# Tuning a minibinder for the glucose-specific EIIA component

The target is the PTS system glucose-specific EIIA component from Aeromonadales.

Target sequence: MGLFSFFSKNDDAIDEAKNEADLELLAPVSGTLVPLGEVPDLVISEKLIGDGIAIIPDDSQILAPCSGIVSRLVASNNAFAIRTETGIEVYVTFGIGTSNFSGEGLSSNVGIGDKVETGTPIINIDINNVSDQLESTITSMIVVNSSAPIARVISASGKVVAGQTPCTWVILEDDKVN

Starting binder: MTIIEELEEILKIFTKVVEKYPKDKKLIKDLYDEFEDYLNFVKSKAEHDEKDPKIVKYVEKIKKGMKLVAELFVN

Folding the sequences together gives this model.
């Protein structure tokens, strides 16, 4: 009885952000959302490259969180970026590697320049092969600060399903200057 | 300032410079090389003179962070 009522009260601010959003991002991997501040990587936890959300994954496939062009794909296949039609760049990175990280066990379904849609499979994870190379499996989705005039990035909480659950909303500044 | 705090400051400074001047490849490369040289010196001292494996690991985290920032922002 009380759990449904409690969660309903907190969704109104997110609903307002959804109505204003210039970009809606779906979860790139199934799991549980956690704040970026919980990620054991200084660049991510201090939001040096941008705001977003992290996910403790419970699945082995990373999907495109939005439609666009693959603008980056790291050689070790643990990270990629999608640039949207409006110029927003979304960076997704799987896990936090140890000093021994090589990326063996990760593979990509795409290349730089490929056009993708939300839910397109990007990275496949052989967790048994890669797990001993990782400090953590925590996965981060970051809206890159410098890609566009970002006003706000607002994220949900709770459990998500890859390619299905909206989890992050991006609002651009109204004043575009050429 | 502790050595850990100094290492963190290096990452923050590098990130701000790359973010502000993402097209200045010479500036970024020169700064990256200078910081990497210092980080390697700190790591060497921590490995051989001070025998401090926590510092060694932290140096690698800073180097990894600088690489990420460069890969993401440099045009």
């Amino acid at each position: 009885m009380g759990l449904f009522s409690f969660f309903s009260k907190n969704d109104d601010a997110i609903d307002e952000a959804k109505n204003e959003a210039d970009l809606e991002l779906l979860a790139p991997v199934s799991g549980t959302l956690v704040p970026l501040g919980e990620v054991p990587d200084l660049v991510i936890s201090e939001k040096l490259i941008g705001d977003g959300i992290a996910i403790i994954p419970d699945d082995s496939q990373i999907l495109a969180p939005c439609s666009g062009i693959v603008s980056r794909l790291v050689a070790s296949n643990n990270a990629f970026a999608i640039r949207t039609e409006t110029g927003i760049e979304v960076y997704v990175t799987f896990g936090i590697g140890t000093s021994n990280f090589s990326g063996e066990g990760l593979s990509s379904n795409v290349g730089i320049g490929d056009k993708v849609e939300t839910g397109t499979p990007i990275i496949n994870i052989d967790i048994n092969n890669v797990s001993d190379q990782l400090e953590s499996t925590i996965t981060s989705m970051i809206v890159v600060n410098s890609s566009a005039p970002i006003a706000r990035v607002i994220s949900a909480s709770g459990k998500v399903v890859a390619g299905q659950t909206p989890c992050t909303w991006v609002i651009l500044e109204d004043d575009k200057v050429n | 300032m502790t050595i850990i705090e100094e290492l963190e400051e290096i990452l923050k400074i590098f990130t701000k410079v790359v973010e502000k001047y993402p097209k200045d490849k010479k500036l970024i490369k020169d700064l990256y090389d200078e910081f990497e040289d210092y980080l390697n010196f700190v790591k060497s001292k921590a490995e051989h003179d001070e025998k401090d494996p926590k510092i060694v690991k932290y140096v690698e985290k800073i180097k990894k962070g600088m690489k990420l920032v460069a890969e993401l922002f440099v045009n």

Every structure and binding outcome here is a computed prediction, not a measurement.

## Design 1: L11R

Problem: Binder Leu11, in helix 1, rests against target Leu42, Val43 and Leu48. If L11R were made, would you expect a stronger or weaker binder?

Solution: Weaker, by prediction. No reliable bound arrangement emerges, probably because a charge suits this nonpolar patch poorly. The starting binder remains the incumbent, the best design so far.

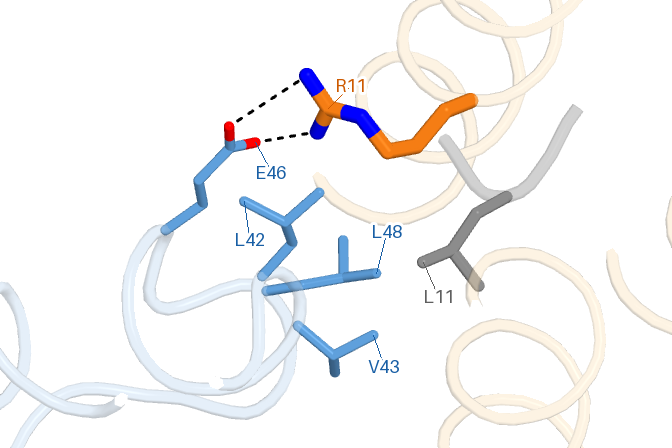
L11R by target Leu42, Val43 and Leu48, with the old side chain gray, the new one orange and target residues blue. Throughout, dashed lines are the polar contacts of just the one model drawn; the discussion ignores those that don't recur across predictions.

## Design 2: G65F

Problem: Binder Gly65, in helix 3, grazes target Val43. Is it true, as a colleague expects, that G65F binds more poorly than the incumbent?

Solution: Yes, predicted binding is far poorer. The binder cannot be placed with confidence, suggesting there is no room for a ring here.

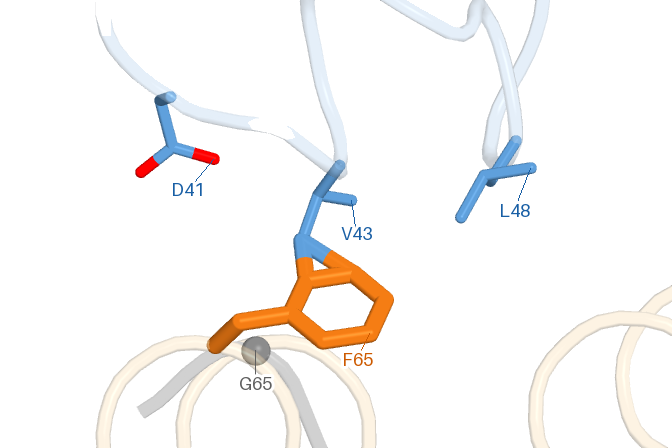
G65F with target Asp41, Val43 and Leu48.

## Design 3: E8F

Problem: Binder Glu8, in helix 1, only brushes target Leu42. How would you characterise the outcome of E8F?

Solution: Greatly improved predicted binding, and the mutation is kept. Phe8 lies against target Glu46 and Leu48, although binder Leu72 stops packing against target Arg72. The ring probably extends the nonpolar interface as glutamate cannot.

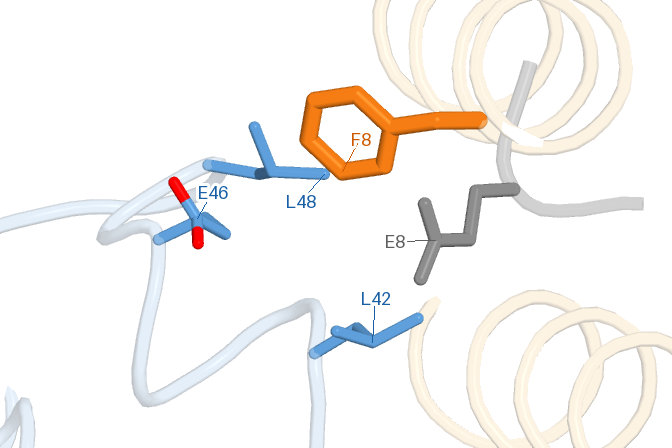
E8F with target Leu42, Glu46 and Leu48.

## Design 4: Y58W

Problem: Binder Tyr58, in helix 3, leans on target Leu42. Would Y58W hurt how the binder sticks?

Solution: No, the prediction shows no real effect, so Tyr58 stays. Tryptophan also meets Leu42, and binder Leu72 packs against target Arg72 again. Either ring seems sufficient.

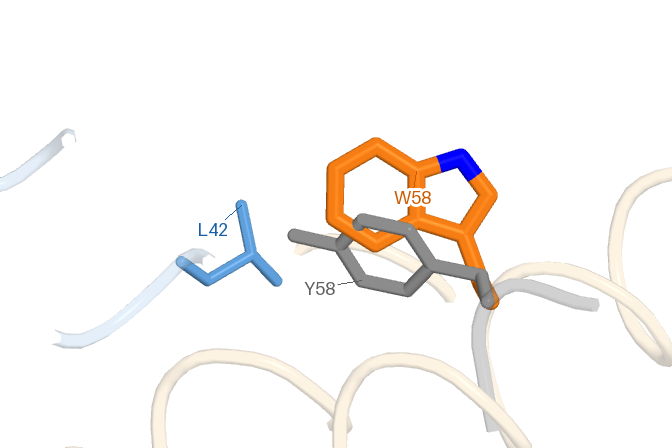
Y58W beside target Leu42.

## Design 5: V69Y

Problem: Binder Val69, in helix 3, sits against target Val43. Would you expect V69Y to give a stronger or weaker binder?

Solution: Weaker, as modelled. Tyr69 meets target Ile49 instead, binder Phe73 gains target Arg72, and binder Lys12 loses target Leu48. The extra bulk may disturb a close fit.

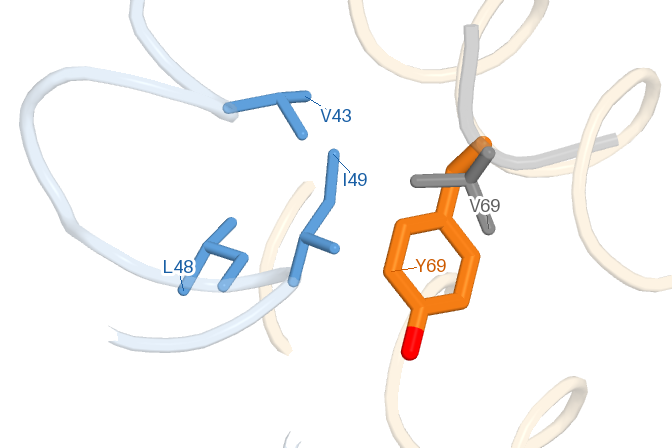
V69Y with target Val43, Leu48 and Ile49.

## Design 6: E71M

Problem: Binder Glu71, in helix 3, scarcely reaches target Val74. A colleague expects E71M to bind more poorly than the incumbent. Do you agree?

Solution: No, it is predicted to bind more strongly, and joins E8F in the incumbent. Met71 settles against Val74, likely a better partner for a nonpolar chain than for an acid. Binder Leu68 gains target Asp41, and binder Leu72 adds a backbone hydrogen bond to target Tyr91. Binder Lys64 moves its hydrogen bond from the target backbone at Gly97 to Pro40.

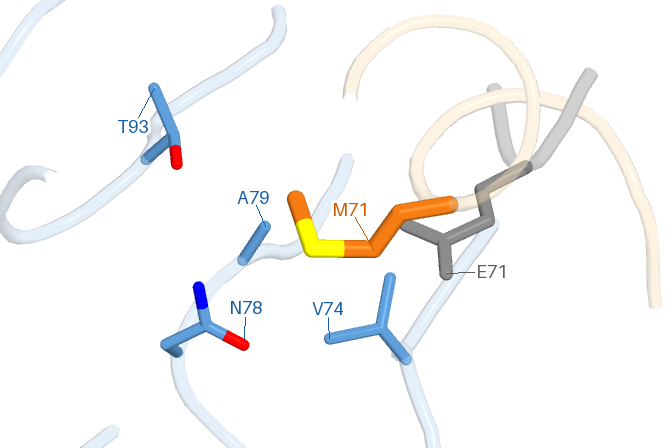
E71M with target Val74, Asn78, Ala79 and Thr93.

## Design 7: L11E

Problem: Binder Leu11 still covers target Leu42, Val43 and Leu48. How would you characterise the outcome of L11E?

Solution: Severely impaired predicted binding, with no dependable complex. Both charges fare badly here, which points to the cost of burying a charged group among hydrocarbon side chains.

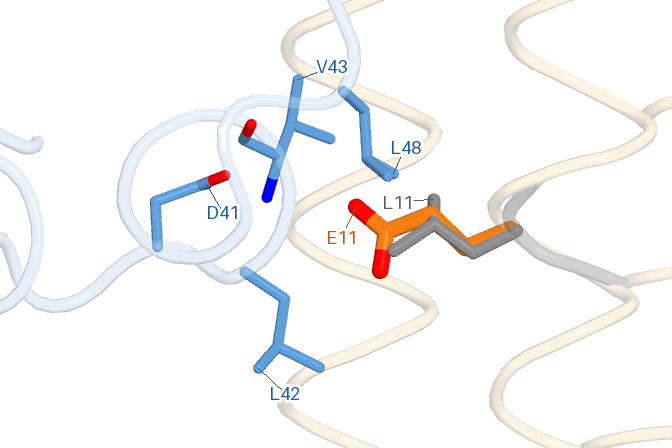
L11E laid onto the earlier design's pose, with target Leu42, Val43 and Leu48.

## Design 8: K12L

Problem: Binder Lys12, in helix 1, lies along target Leu48. Would K12L hurt?

Solution: Yes, it is predicted to hurt. Leu12 hardly reaches Leu48, and binder Leu68 loses target Asp41. Lysine's long hydrocarbon stem may span a gap that branched leucine cannot.

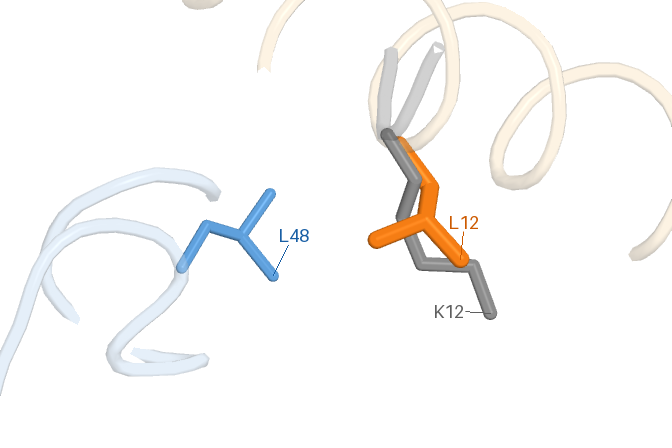
K12L beside target Leu48.

## Design 9: G65L

Problem: Binder Gly65 now skims target Asp41 and Val43. If G65L were made, would you expect stronger or weaker binding?

Solution: Much weaker in the prediction, which yields no convincing pose. Even without a ring, a large side chain seems to obstruct the helix's approach.

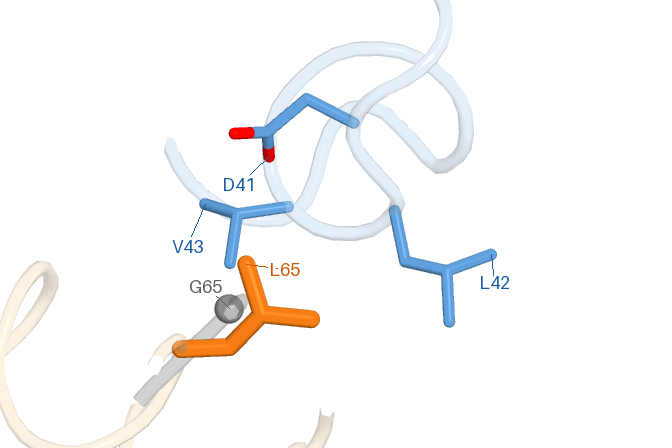
G65L with target Asp41, Leu42 and Val43.

## Design 10: V69R

Problem: Binder Val69 contacts target Val43. Is a colleague justified in expecting V69R to bind more poorly than the incumbent?

Solution: Yes, computed binding is far poorer, and the binder's placement becomes uncertain. Like tyrosine, arginine is probably too large, and it also brings charge to a nonpolar surface.

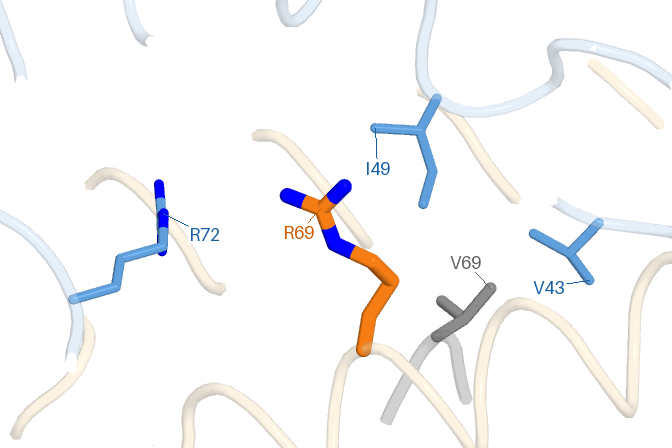
V69R with target Val43, Ile49 and Arg72.

## Design 11: G65Y

Problem: Binder Gly65 lightly touches target Asp41 and Val43. How would you characterise the outcome of G65Y?

Solution: Greatly impaired predicted binding, without a trustworthy pose. As with phenylalanine and leucine, crowding is the likely cause.

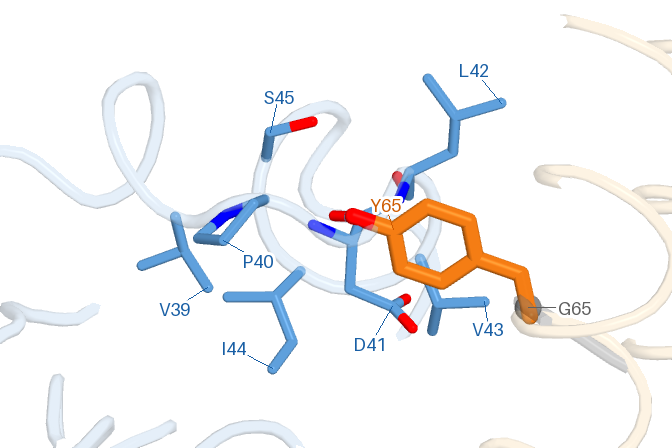
G65Y laid onto the earlier design's pose, with target residues Val39 through Ser45.

## Design 12: K61L

Problem: Binder Lys61, in helix 3, rests on target Leu42. Would K61L hurt how the binder sticks?

Solution: Yes, it is expected to hurt. Leu61 still meets Leu42, so the contacts do not explain the decline.

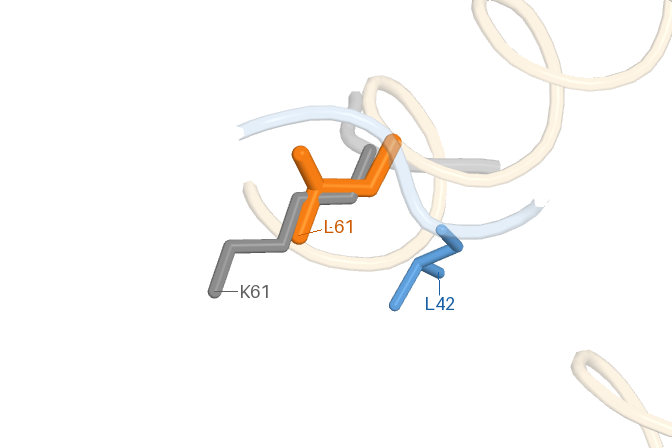
K61L beside target Leu42.

## Design 13: E19M

Problem: Binder Glu19, in helix 1, lies against target Ile49. Would you expect E19M to give a stronger or weaker binder?

Solution: Stronger, by prediction, and the incumbent now carries E8F, E71M and E19M. Met19 touches the same Ile49, so the gain plausibly comes from replacing a charge beside a nonpolar residue.

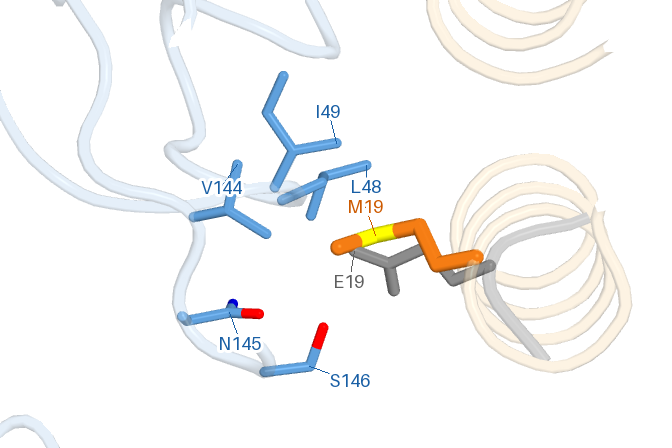
E19M with target Leu48, Ile49 and Val144.

## Design 14: N75Q

Problem: Binder Asn75, in the terminal loop, grazes target Arg72. A colleague expects N75Q to bind more poorly than the incumbent. What is your opinion?

Solution: Predicted binding is comparable, and the incumbent stands. Gln75 likewise only brushes Arg72, while binder Leu68 loses target Val43. A longer amide apparently adds little.

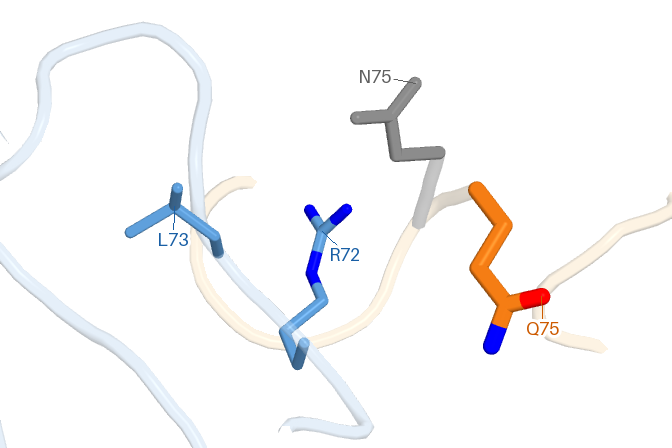
N75Q with target Arg72 and Leu73.

## Design 15: N75D

Problem: Binder Asn75 keeps its marginal contact with target Arg72. How would you characterise the outcome of N75D?

Solution: Essentially unchanged predicted binding, so Asn75 stays. Asp75 forms a salt bridge with Arg72, but at a chain end, mobility and competition from water may cancel the benefit.

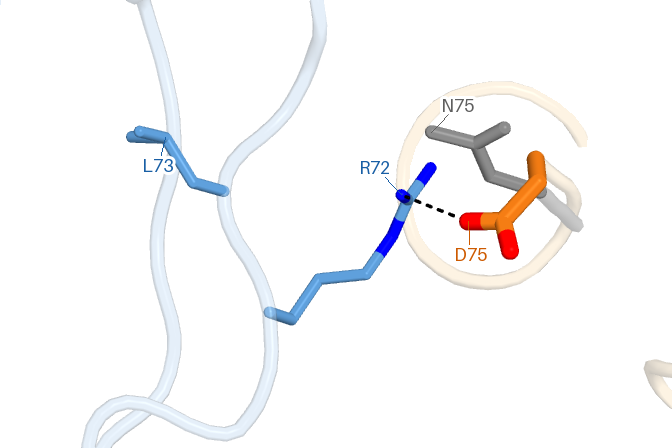
N75D with target Arg72 and Leu73.

## Design 16: T15E

Problem: Binder Thr15, in helix 1, sits against target Leu48. Would T15E hurt?

Solution: Yes, it is predicted to hurt badly. Glu15 contacts target Ile49 instead, binder Met19 loses that residue, and binder Val74 loses its backbone hydrogen bond to target Arg72. The longer, charged chain probably disrupts nonpolar packing.

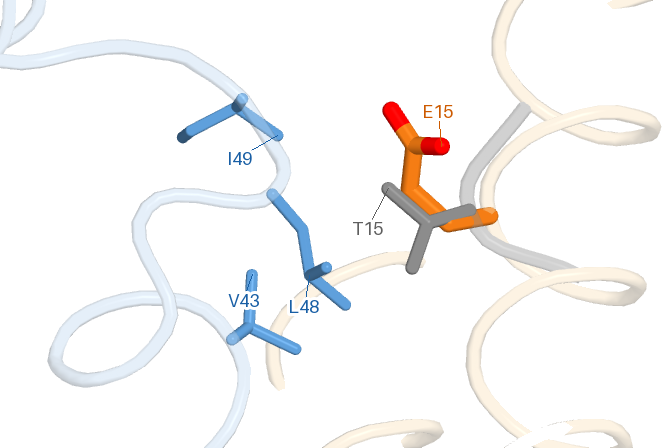
T15E with target Val43, Leu48 and Ile49.

## Design 17: L11V

Problem: Binder Leu11 nestles among target Leu42, Val43 and Leu48. If L11V were made, would you expect a stronger or weaker binder?

Solution: Neither; modelled binding is comparable, and Leu11 stays. Val11 only skims those residues, but binder Phe8 gains target Leu42, perhaps compensating. Nonpolar character seems to matter more here than exact size.

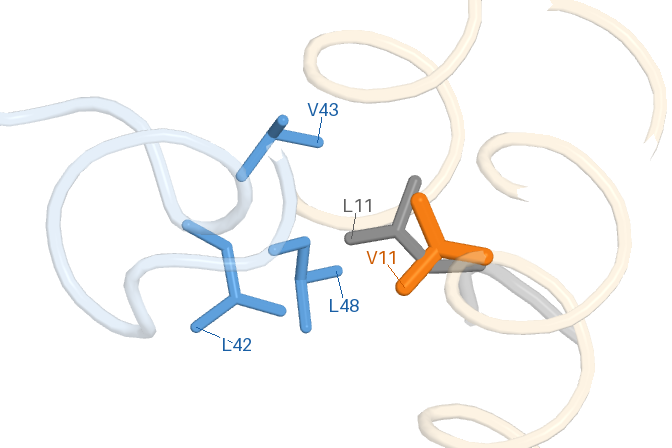
L11V with target Leu42, Val43 and Leu48.

## What this target wants

The best overall is design 13, which carries E8F, E19M and E71M. It is predicted to bind far better than the start, with a confidently modelled interface.

Final binder: MTIIEELFEILKIFTKVVMKYPKDKKLIKDLYDEFEDYLNFVKSKAEHDEKDPKIVKYVEKIKKGMKLVAMLFVN

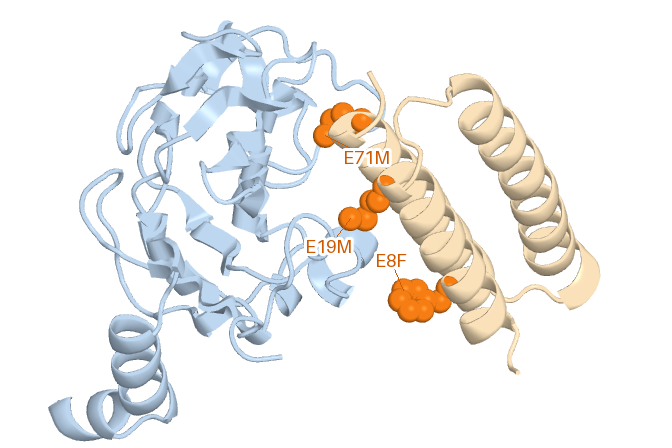
The final complex, with the target pale blue, the binder pale orange and side chains that differ from the start as orange spheres.

The predictions favor nonpolar cover for target Leu42, Val43, Leu48 and Ile49. On binder helix 1, that means a ring at position 8, leucine or valine at 11, threonine rather than glutamate at 15, and methionine at 19. On helix 3, it means tyrosine or tryptophan at 58, glycine at 65 and compact valine at 69, while Met71 covers target Val74 and Asn78.

Several unvaried positions also carry the modelled interface. Binder Leu68 and Phe73 add packing, binder Leu72 and Val74 make backbone hydrogen bonds to target Arg72, and binder Lys64 forms a salt bridge with target Glu135.

The predictions disfavor charge at binder position 11, glutamate at 15, and bulk at 65 or 69, while the mutations at 75 make little difference. Greater hydrophobicity is not always favored, since lysine outperforms leucine at both 12 and 61.